Designing a minibinder against a phage GYF domain-containing protein

How does a small protein hold a surface where oily side chains, charged groups and an exposed strand edge lie side by side? Each asks for different chemistry, and any polar group that gets covered must give up its water. This is the problem posed by our target, a GYF domain-containing protein from an unclassified Caudoviricetes phage. All structures and binding effects here are computed, and none has been tested experimentally.

The target sequence, possibly one domain of the protein, is: MKIALDYDGTYTQDPEIWDLFLYNFWQRGHDVRVVTHRHAELDKIEDLPLGTQIIYTDGVAKKWYCEHREPFWVPDIWIDDKPKGILENGPLDMETIQKWRDNGYK

We start from this 63-residue minibinder: QDFDEEFGEAFQEFLEALSKFFRGLSKEVRKRMRKIFKKKVIIPSDEEEDGREFNKELLELLQ

Structure prediction before any mutation:
């Protein structure tokens, strides 16, 4: 199954335990990826296990982003400590919004 | 309690996967993992509105 794991406030609370979760679920054939509101160019995640797939939504609501942007990977389950960020945008500035649009997503 | 028909298939599949994962852990690691899941919201993508009731049932099923 496809599982979206939050990073800030979830993985970061106990990386060792979440690494164990990631490795065990991957070994059983589950597709677990990190989905974060972080901006890929400003706030890269550098401490995840090698080979972890990361979806940066640049502050865009996670569900909308996953449905409408590459890689079009829509999870079956969300694991998140701030579930509002799944359906609602985080803080966005106009420069960030314009950059997202300039990448051809519309 | 079993919520077979009242929870979506994605949540039931996740519970089974998580249960198998937990039973493969040592007792000490299971306790630590339970504490972590106590603080998380698990939301099935197929239209579940609020994951807090799911977290409660999840913790009961996993002990």
């Amino acid at each position: 199954m496809k599982i979206a794991l939050d990073y800030d406030g979830t993985y970061t609370q106990d990386p060792e335990i979440w690494d164990l979760f990631l490795y065990n679920f991957w070994q059983r054939g589950h597709d677990v990826r990190v989905v974060t509101h972080r901006h890929a160019e400003l706030d890269k995640i550098e401490d995840l296990p090698l080979g972890t797939q990361i979806i940066y939504t640049d502050g865009v609501a996670k569900k909308w982003y996953c449905e409408h942007r590459e890689p079009f990977w829509v999870p079956d389950i969300w694991i998140d400590d701030k579930p509002k960020g799944i359906l609602e945008n985080g803080p966005l500035d106009m420069e960030t919004i314009q950059k997202w649009r300039d990448n051809g997503y519309k | 309690q079993d919520f077979d028909e009242e929870f979506g298939e994605a949540f039931q599949e996740f519970l089974e996967a998580l249960s198998k994962f937990f039973r493969g852990l040592s007792k000490e690691v299971r306790k630590r993992m339970r504490k972590i899941f106590k603080k998380k919201v698990i939301i099935p993508s197929d239209e579940e509105e609020d994951g807090r009731e799911f977290n409660k049932e999840l913790l009961e099923l996993l002990q």

Its first helix lies against target M1, F21 and F25, its second against target I17 and W18, and a short strand pairs with target W78 and D80 before a third helix begins. We compare each mutant with the reference, the best design so far. Substitutions always refer to the binder.

We begin with R32K/V41I. R32, in the second helix, forms salt bridges with target D14 and E16 and rests on I17, while V41 pairs its backbone with target D80 and touches P83. The mutant is predicted to be tolerated. Lysine keeps only the I17 contact, and isoleucine does what valine did, so the salt bridges look dispensable.

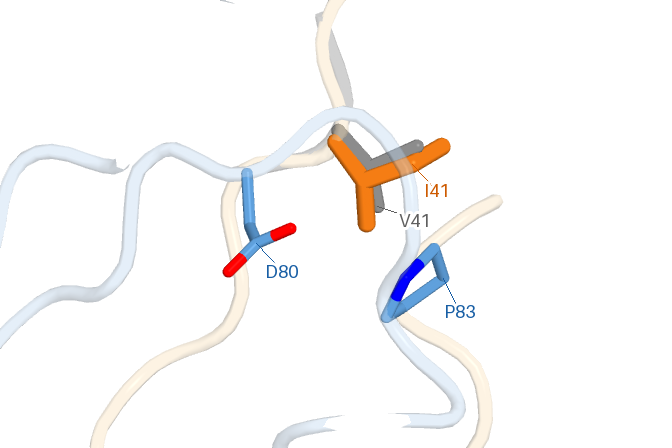
V41I beside target D80 and P83, with the old side chain in gray, the new one in orange and target residues in blue. Dashes in these pictures mark polar contacts in a single prediction; the text follows the consensus of the predictions, so the two can differ.

A10S adds a hydroxyl in the first helix, where alanine grazes target M1, D76 and I77. The predicted effect is neutral. Serine stays just as distant, probably too little buried for its polarity to matter.

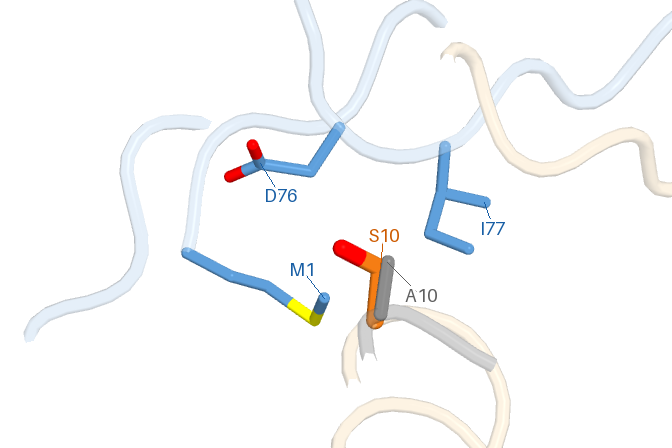
A10S with target M1, D76 and I77.

R32N puts a short amide in place of the arginine that reaches target D14, E16 and I17. This is predicted to be tolerated. The salt bridges go, I17 is only brushed, and binder I43 leaves target P83. Exposed ion pairs often earn little, because water solvates the separated charges well.

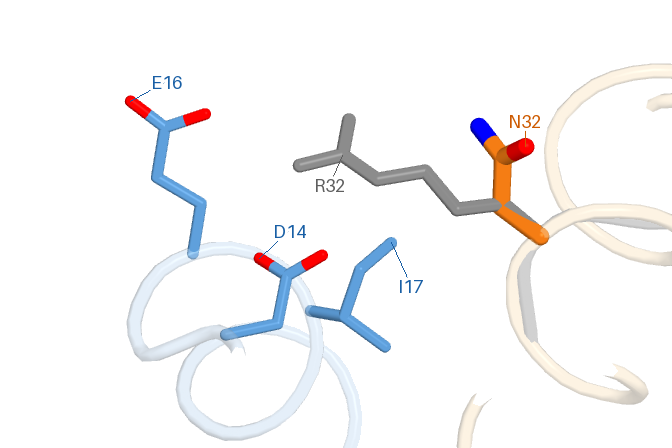
R32N with target D14, E16 and I17.

Now take F11L/E13K/F21L/R32S. In the first helix, F11 skims target I77, E13 touches target M1, and binder F21 lies across target L20, F21, N24 and F25. R32 has its salt bridges. The combination is predicted to be damaging. Positions 11 and 13 keep their contacts, serine retains only target I17, and the new leucine at 21 misses target L20. Losing the broad aromatic face is a plausible cause, though it is not isolated.

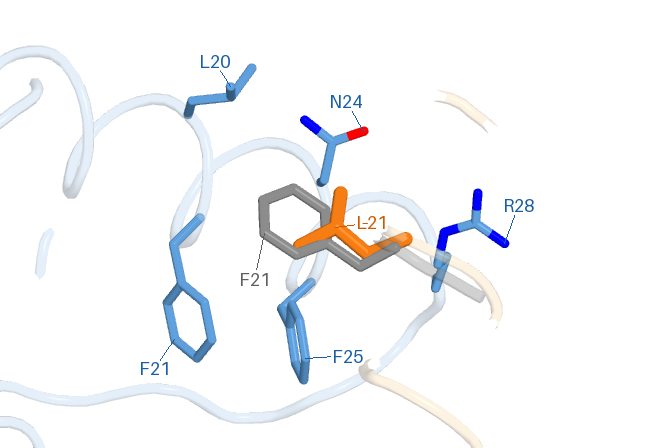
F21L with target L20, F21, N24, F25 and R28.

In E13D/I36L/K39E/K40F, we change the glutamate on target M1, the isoleucine on target D14, I17 and W18, and a lysine loosely near target Q13 and D81. The loop residue K40 hydrogen-bonds to target Q13 and the G9 backbone, and lies along T10, W18, I79 and D81. No real change in binding is predicted. D13 and E39 make only faint contact, L36 keeps its partners, and F40 rests on target T10, W18 and D81 without the hydrogen bonds, which seem replaceable.

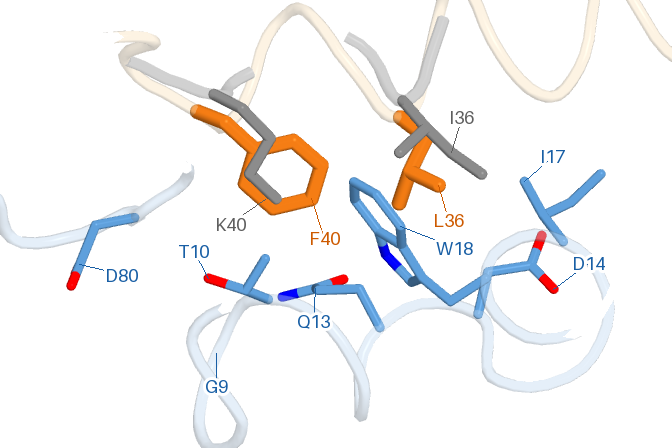
K40F and I36L with target G9, T10, Q13, D14, I17 and W18.

R32V offers a nonpolar side chain where arginine pairs with target D14 and E16. It is predicted to be tolerated. Valine touches only target I17, further evidence that the charge contributes little.

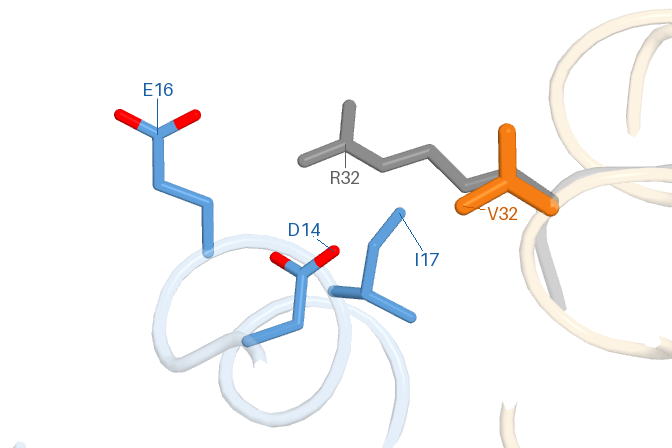
R32V with target D14, E16 and I17.

E13D alone shortens the acid lying on target M1. Here the predicted effect is negligible. Aspartate still reaches the methionine, so the extra carbon appears unnecessary.

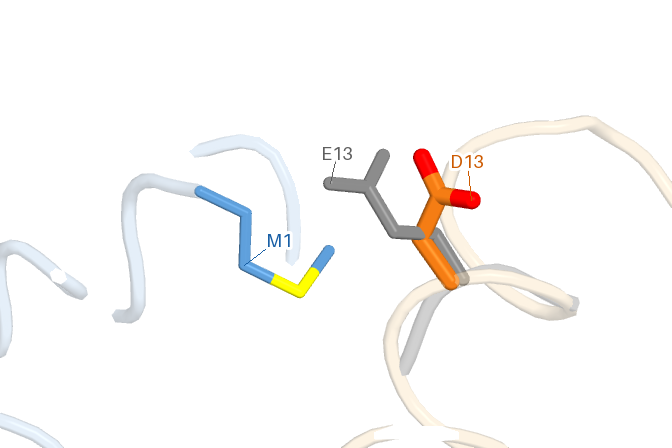
E13D with target M1.

V29L/K40A enlarges a second-helix valine that barely reaches target I17 and L20, and removes the lysine hydrogen-bonded to target G9 and Q13. The pair is predicted to be advantageous and becomes the reference. L29 settles on target L20 as binder L25 leaves it, and A40 makes only glancing contacts. Binder M33 now meets target F21, and binder I42 meets target I79. Better packing or relief from burying a charge could explain the gain, but we cannot separate them.

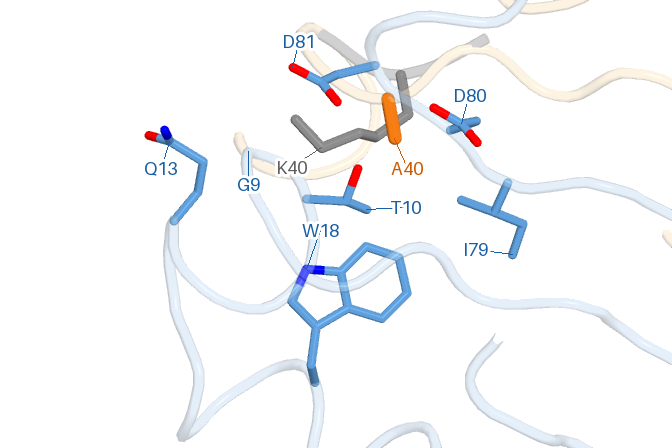
K40A with target G9, T10, Q13, W18, I79, D80 and D81.

A10L/I36F/V41L/D46E adds bulk throughout. A10 sits near target M1, D76 and I77, I36 on target D14, I17 and W18, and V41 on target P83, while D46 has no lasting partner. The predicted effect is negative. L10 packs against its neighbors and E46 pairs with target K63, but F36 trades target D14 and I17 for T10 and Q13. L41 keeps its contacts, yet binder F14 and I42 lose target I79, and R32 loses target I17. The larger groups may prop the surfaces apart.

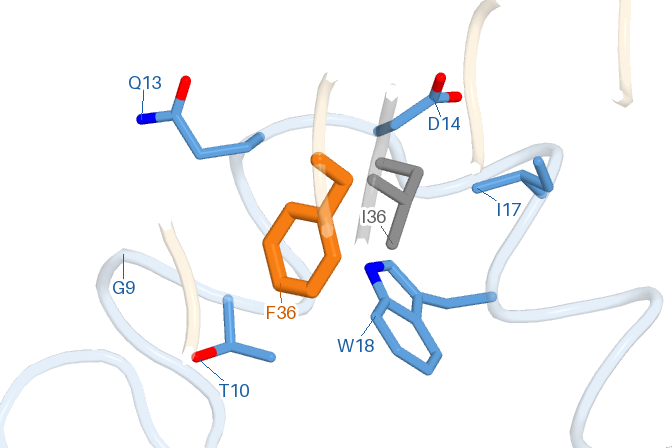
I36F with target G9, T10, Q13, D14, I17 and W18.

E48I takes us to the third helix, where glutamate forms a salt bridge with target K63, hydrogen-bonds to W78 and lies against I86 and L87. This substitution is predicted to be advantageous, and we carry it forward. Isoleucine gives up both polar interactions and packs on target K63, I86 and L87. Such greasy neighbors probably suit a hydrocarbon better than a carboxylate stripped of water. Elsewhere, binder L29 gains target I17 as R32 loses it, and binder K20 approaches target R28.

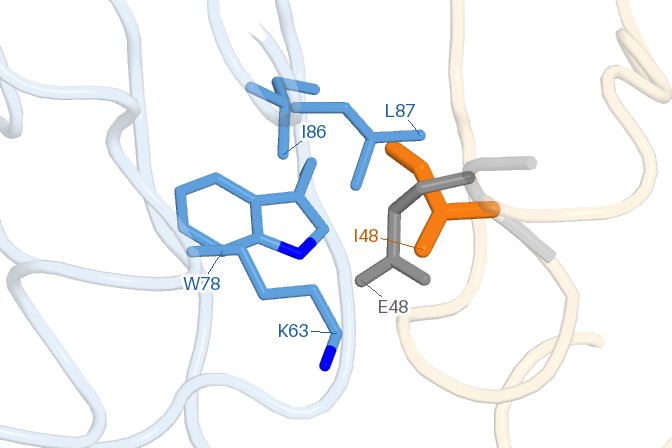
E48I with target K63, W78, I86 and L87.

I36V trims the side chain on target D14, I17 and W18. The change is predicted to be tolerated. Valine exchanges D14 for Q13 and keeps the hydrophobic partners, which may be what counts. Binder R32 regains target I17, and K39 meets target Q13.

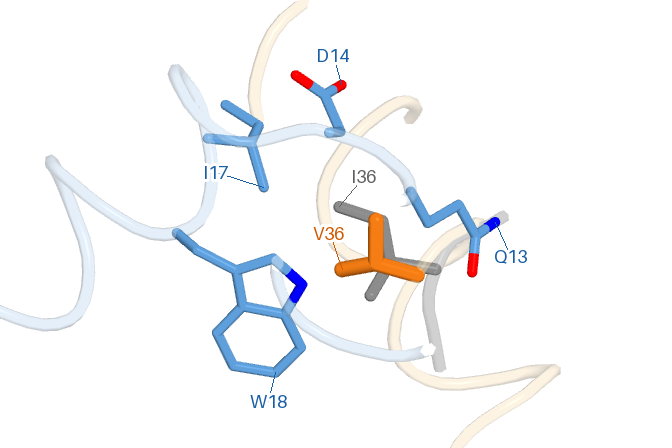
I36V with target Q13, D14, I17 and W18.

Next comes A17D/K20E/I42V/I43T. In the first helix, A17 touches target F25 and K20 sits against the like-charged target R28. In the strand, I42 contacts target I79, and I43 pairs with the target W78 backbone and touches P83. The predicted effect is positive, making this the reference. D17 and E20 both form salt bridges with target R28, and D17 also hydrogen-bonds to H30 while staying on F25. V42 keeps its partner, T43 keeps only the backbone pairing, and binder F14 gains target F21. Charge matching is an attractive explanation, though the credit belongs to the set.

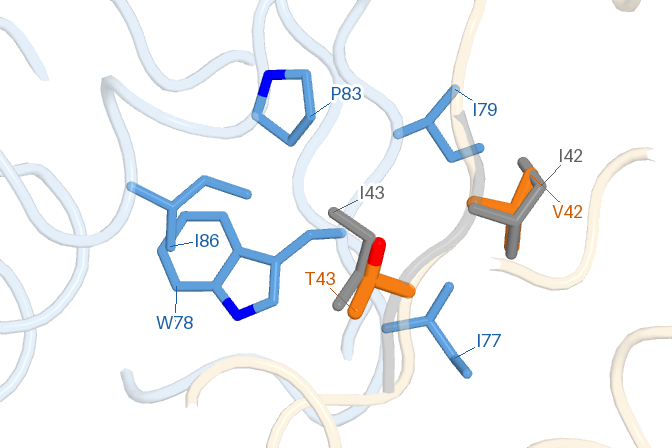
I43T and I42V with target I77, W78, I79, P83 and I86.

V41L by itself alters the strand residue that pairs with target D80 and touches P83. It is predicted to be damaging. Both contacts survive and only binder K39 leaves target D81, so the contacts explain little. Valine and the tolerated isoleucine both branch at the beta carbon, which favors strands, and leucine may hold this conformation less well.

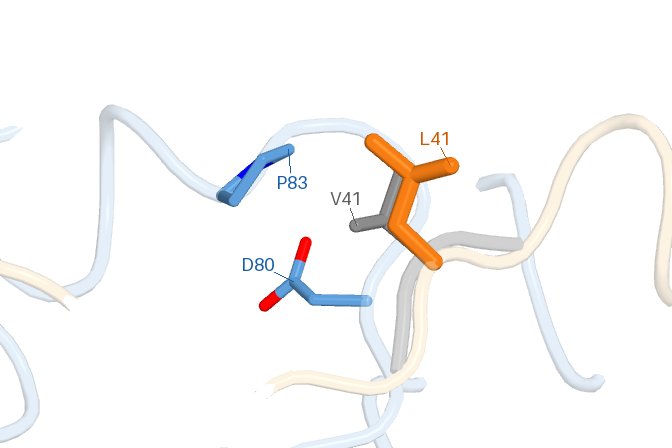
V41L with target D80 and P83.

A10D/F21I/A40R/P44D replaces an alanine near target M1, the phenylalanine on target L20, F21, N24 and F25, the loop alanine near target T10, and the proline on target I77. Together they have a negative predicted effect. R40 hydrogen-bonds to target G9 and T10, but D10 crowds the like-charged target D76, and D44 only brushes D76 and I77. I21 loses target L20 and F21 while reaching R28. Repulsion and lost aromatic packing are both reasonable suspects.

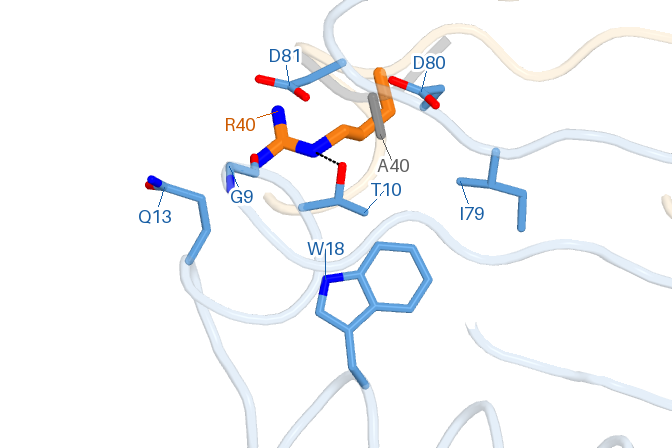
A40R with target G9, T10, Q13, W18, I79, D80 and D81.

R32K/F37G changes the arginine on target D14, E16 and I17 and deletes the second-helix ring resting on target W18. This mutant is predicted to be severely damaging. K32 keeps the D14 salt bridge, G37 has no steady contact, and binder F14 loses target F21 and I79 as first-helix contacts with target M1 rearrange. Since R32K was tolerated earlier, glycine is the likely cause, leaving a cavity and loosening the helix.

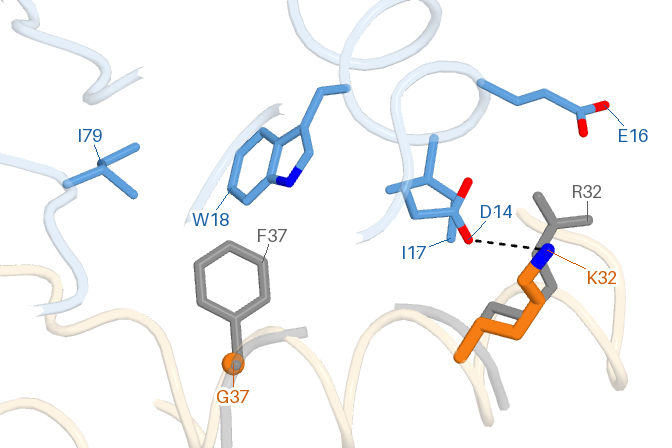
R32K and F37G with target D14, E16, I17, W18 and I79.

We return to I36V in the current reference, where isoleucine still covers target D14, I17 and W18. Binding is predicted to be essentially unchanged. Valine again swaps D14 for Q13, and binder L29 gains target L20. The missing methyl seems expendable in either background.

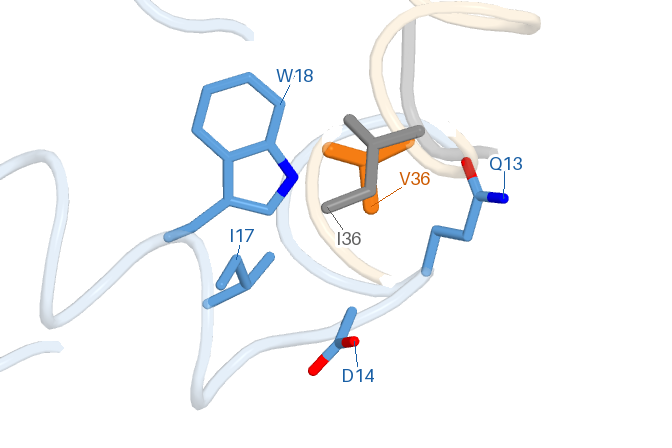
I36V with target Q13, D14, I17 and W18.

E20K reverses the charge of a residue paired with target R28. The reversal is predicted to be tolerated. Lysine lies against the arginine despite their like charges, perhaps screened by water or offset by binder D17. K20E is therefore unlikely to explain the earlier gain by itself.

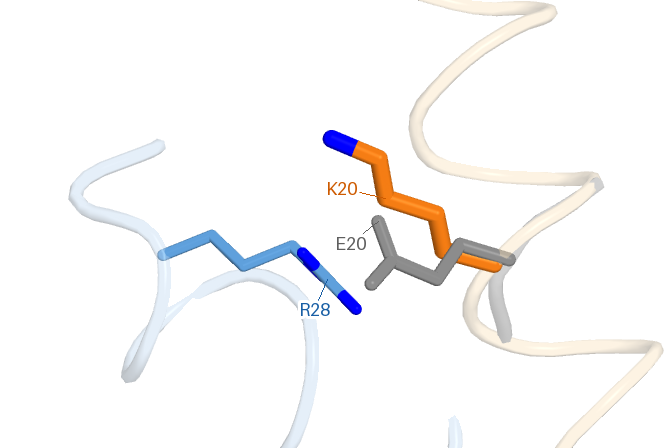
E20K with target R28.

E20A/K39I removes that same salt bridge to target R28, along with the second-helix lysine resting on target D81. The predicted effect is strongly negative. The binder shifts on the target: A20 has no stable partner, I39 grazes target I77, W78 and I79, and binder F14 loses target F21 and I79. Because position 20 accepts either charge, suspicion falls on K39I. Glutamate was tolerated at 39 in an earlier combination, so polarity may matter there more than the sign of the charge.

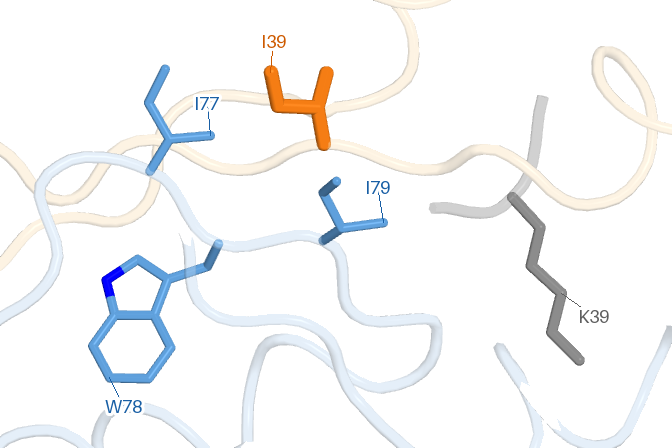
K39I with target I77, W78 and I79, the old binder overlaid on the new pose.

L18N/F37Y adds polarity to a first-helix leucine on target F21 and F25 and to the ring on target W18. The pair is predicted to be tolerated. N18 barely reaches its former partners, while Y37 stays on the tryptophan. Keeping a ring at 37 apparently matters more than keeping this leucine.

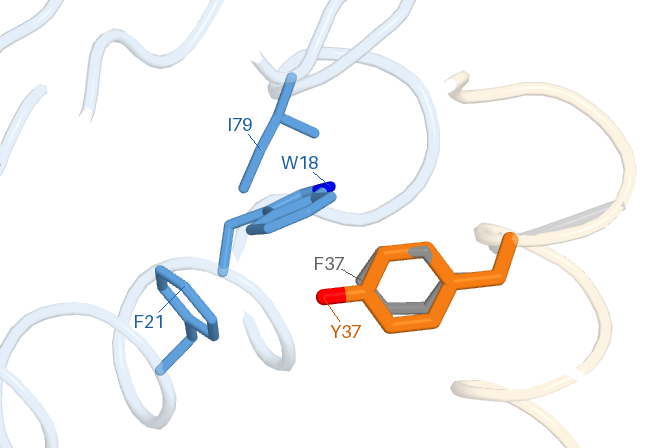
F37Y with target W18, F21 and I79.

The best design overall is thus V29L/K40A/E48I/A17D/K20E/I42V/I43T, with a confidently modeled interface and predicted binding far better than at the start.

Its sequence is: QDFDEEFGEAFQEFLEDLSEFFRGLSKELRKRMRKIFKKAVVTPSDEIEDGREFNKELLELLQ

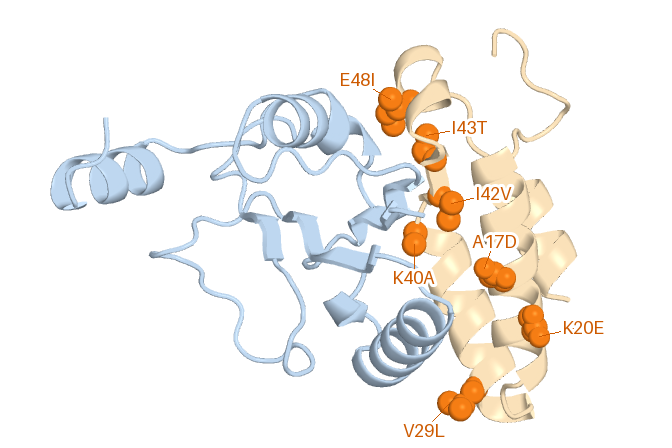
The final complex, with the target in pale blue, the binder in pale orange and side chains that differ from the start as orange spheres.

So what does this target want? The predictions favor an aromatic core, with binder F21 over target L20, F21 and F25, and phenylalanine or tyrosine at 37 on target W18. Binder F14, never varied, spans target M1, I3, F21, F25, I77 and I79. The binder strand should keep its backbone pairing with target D80 and W78, with a beta-branched residue at 41. The clearest single gain comes from isoleucine at 48, against target I86 and L87. Leucine at 29, alanine at 40 and aspartate at 17, facing target R28 and H30, are favored as parts of combinations.

Position 36 accepts medium aliphatic side chains, 32 is permissive, and 20 takes either charge. The predictions argue against leucine at 41 and, on evidence from combined substitutions, against glycine at 37, losing the ring at 21, a hydrophobic residue at 39, a bulky ring at 36 and acids crowded near target D76.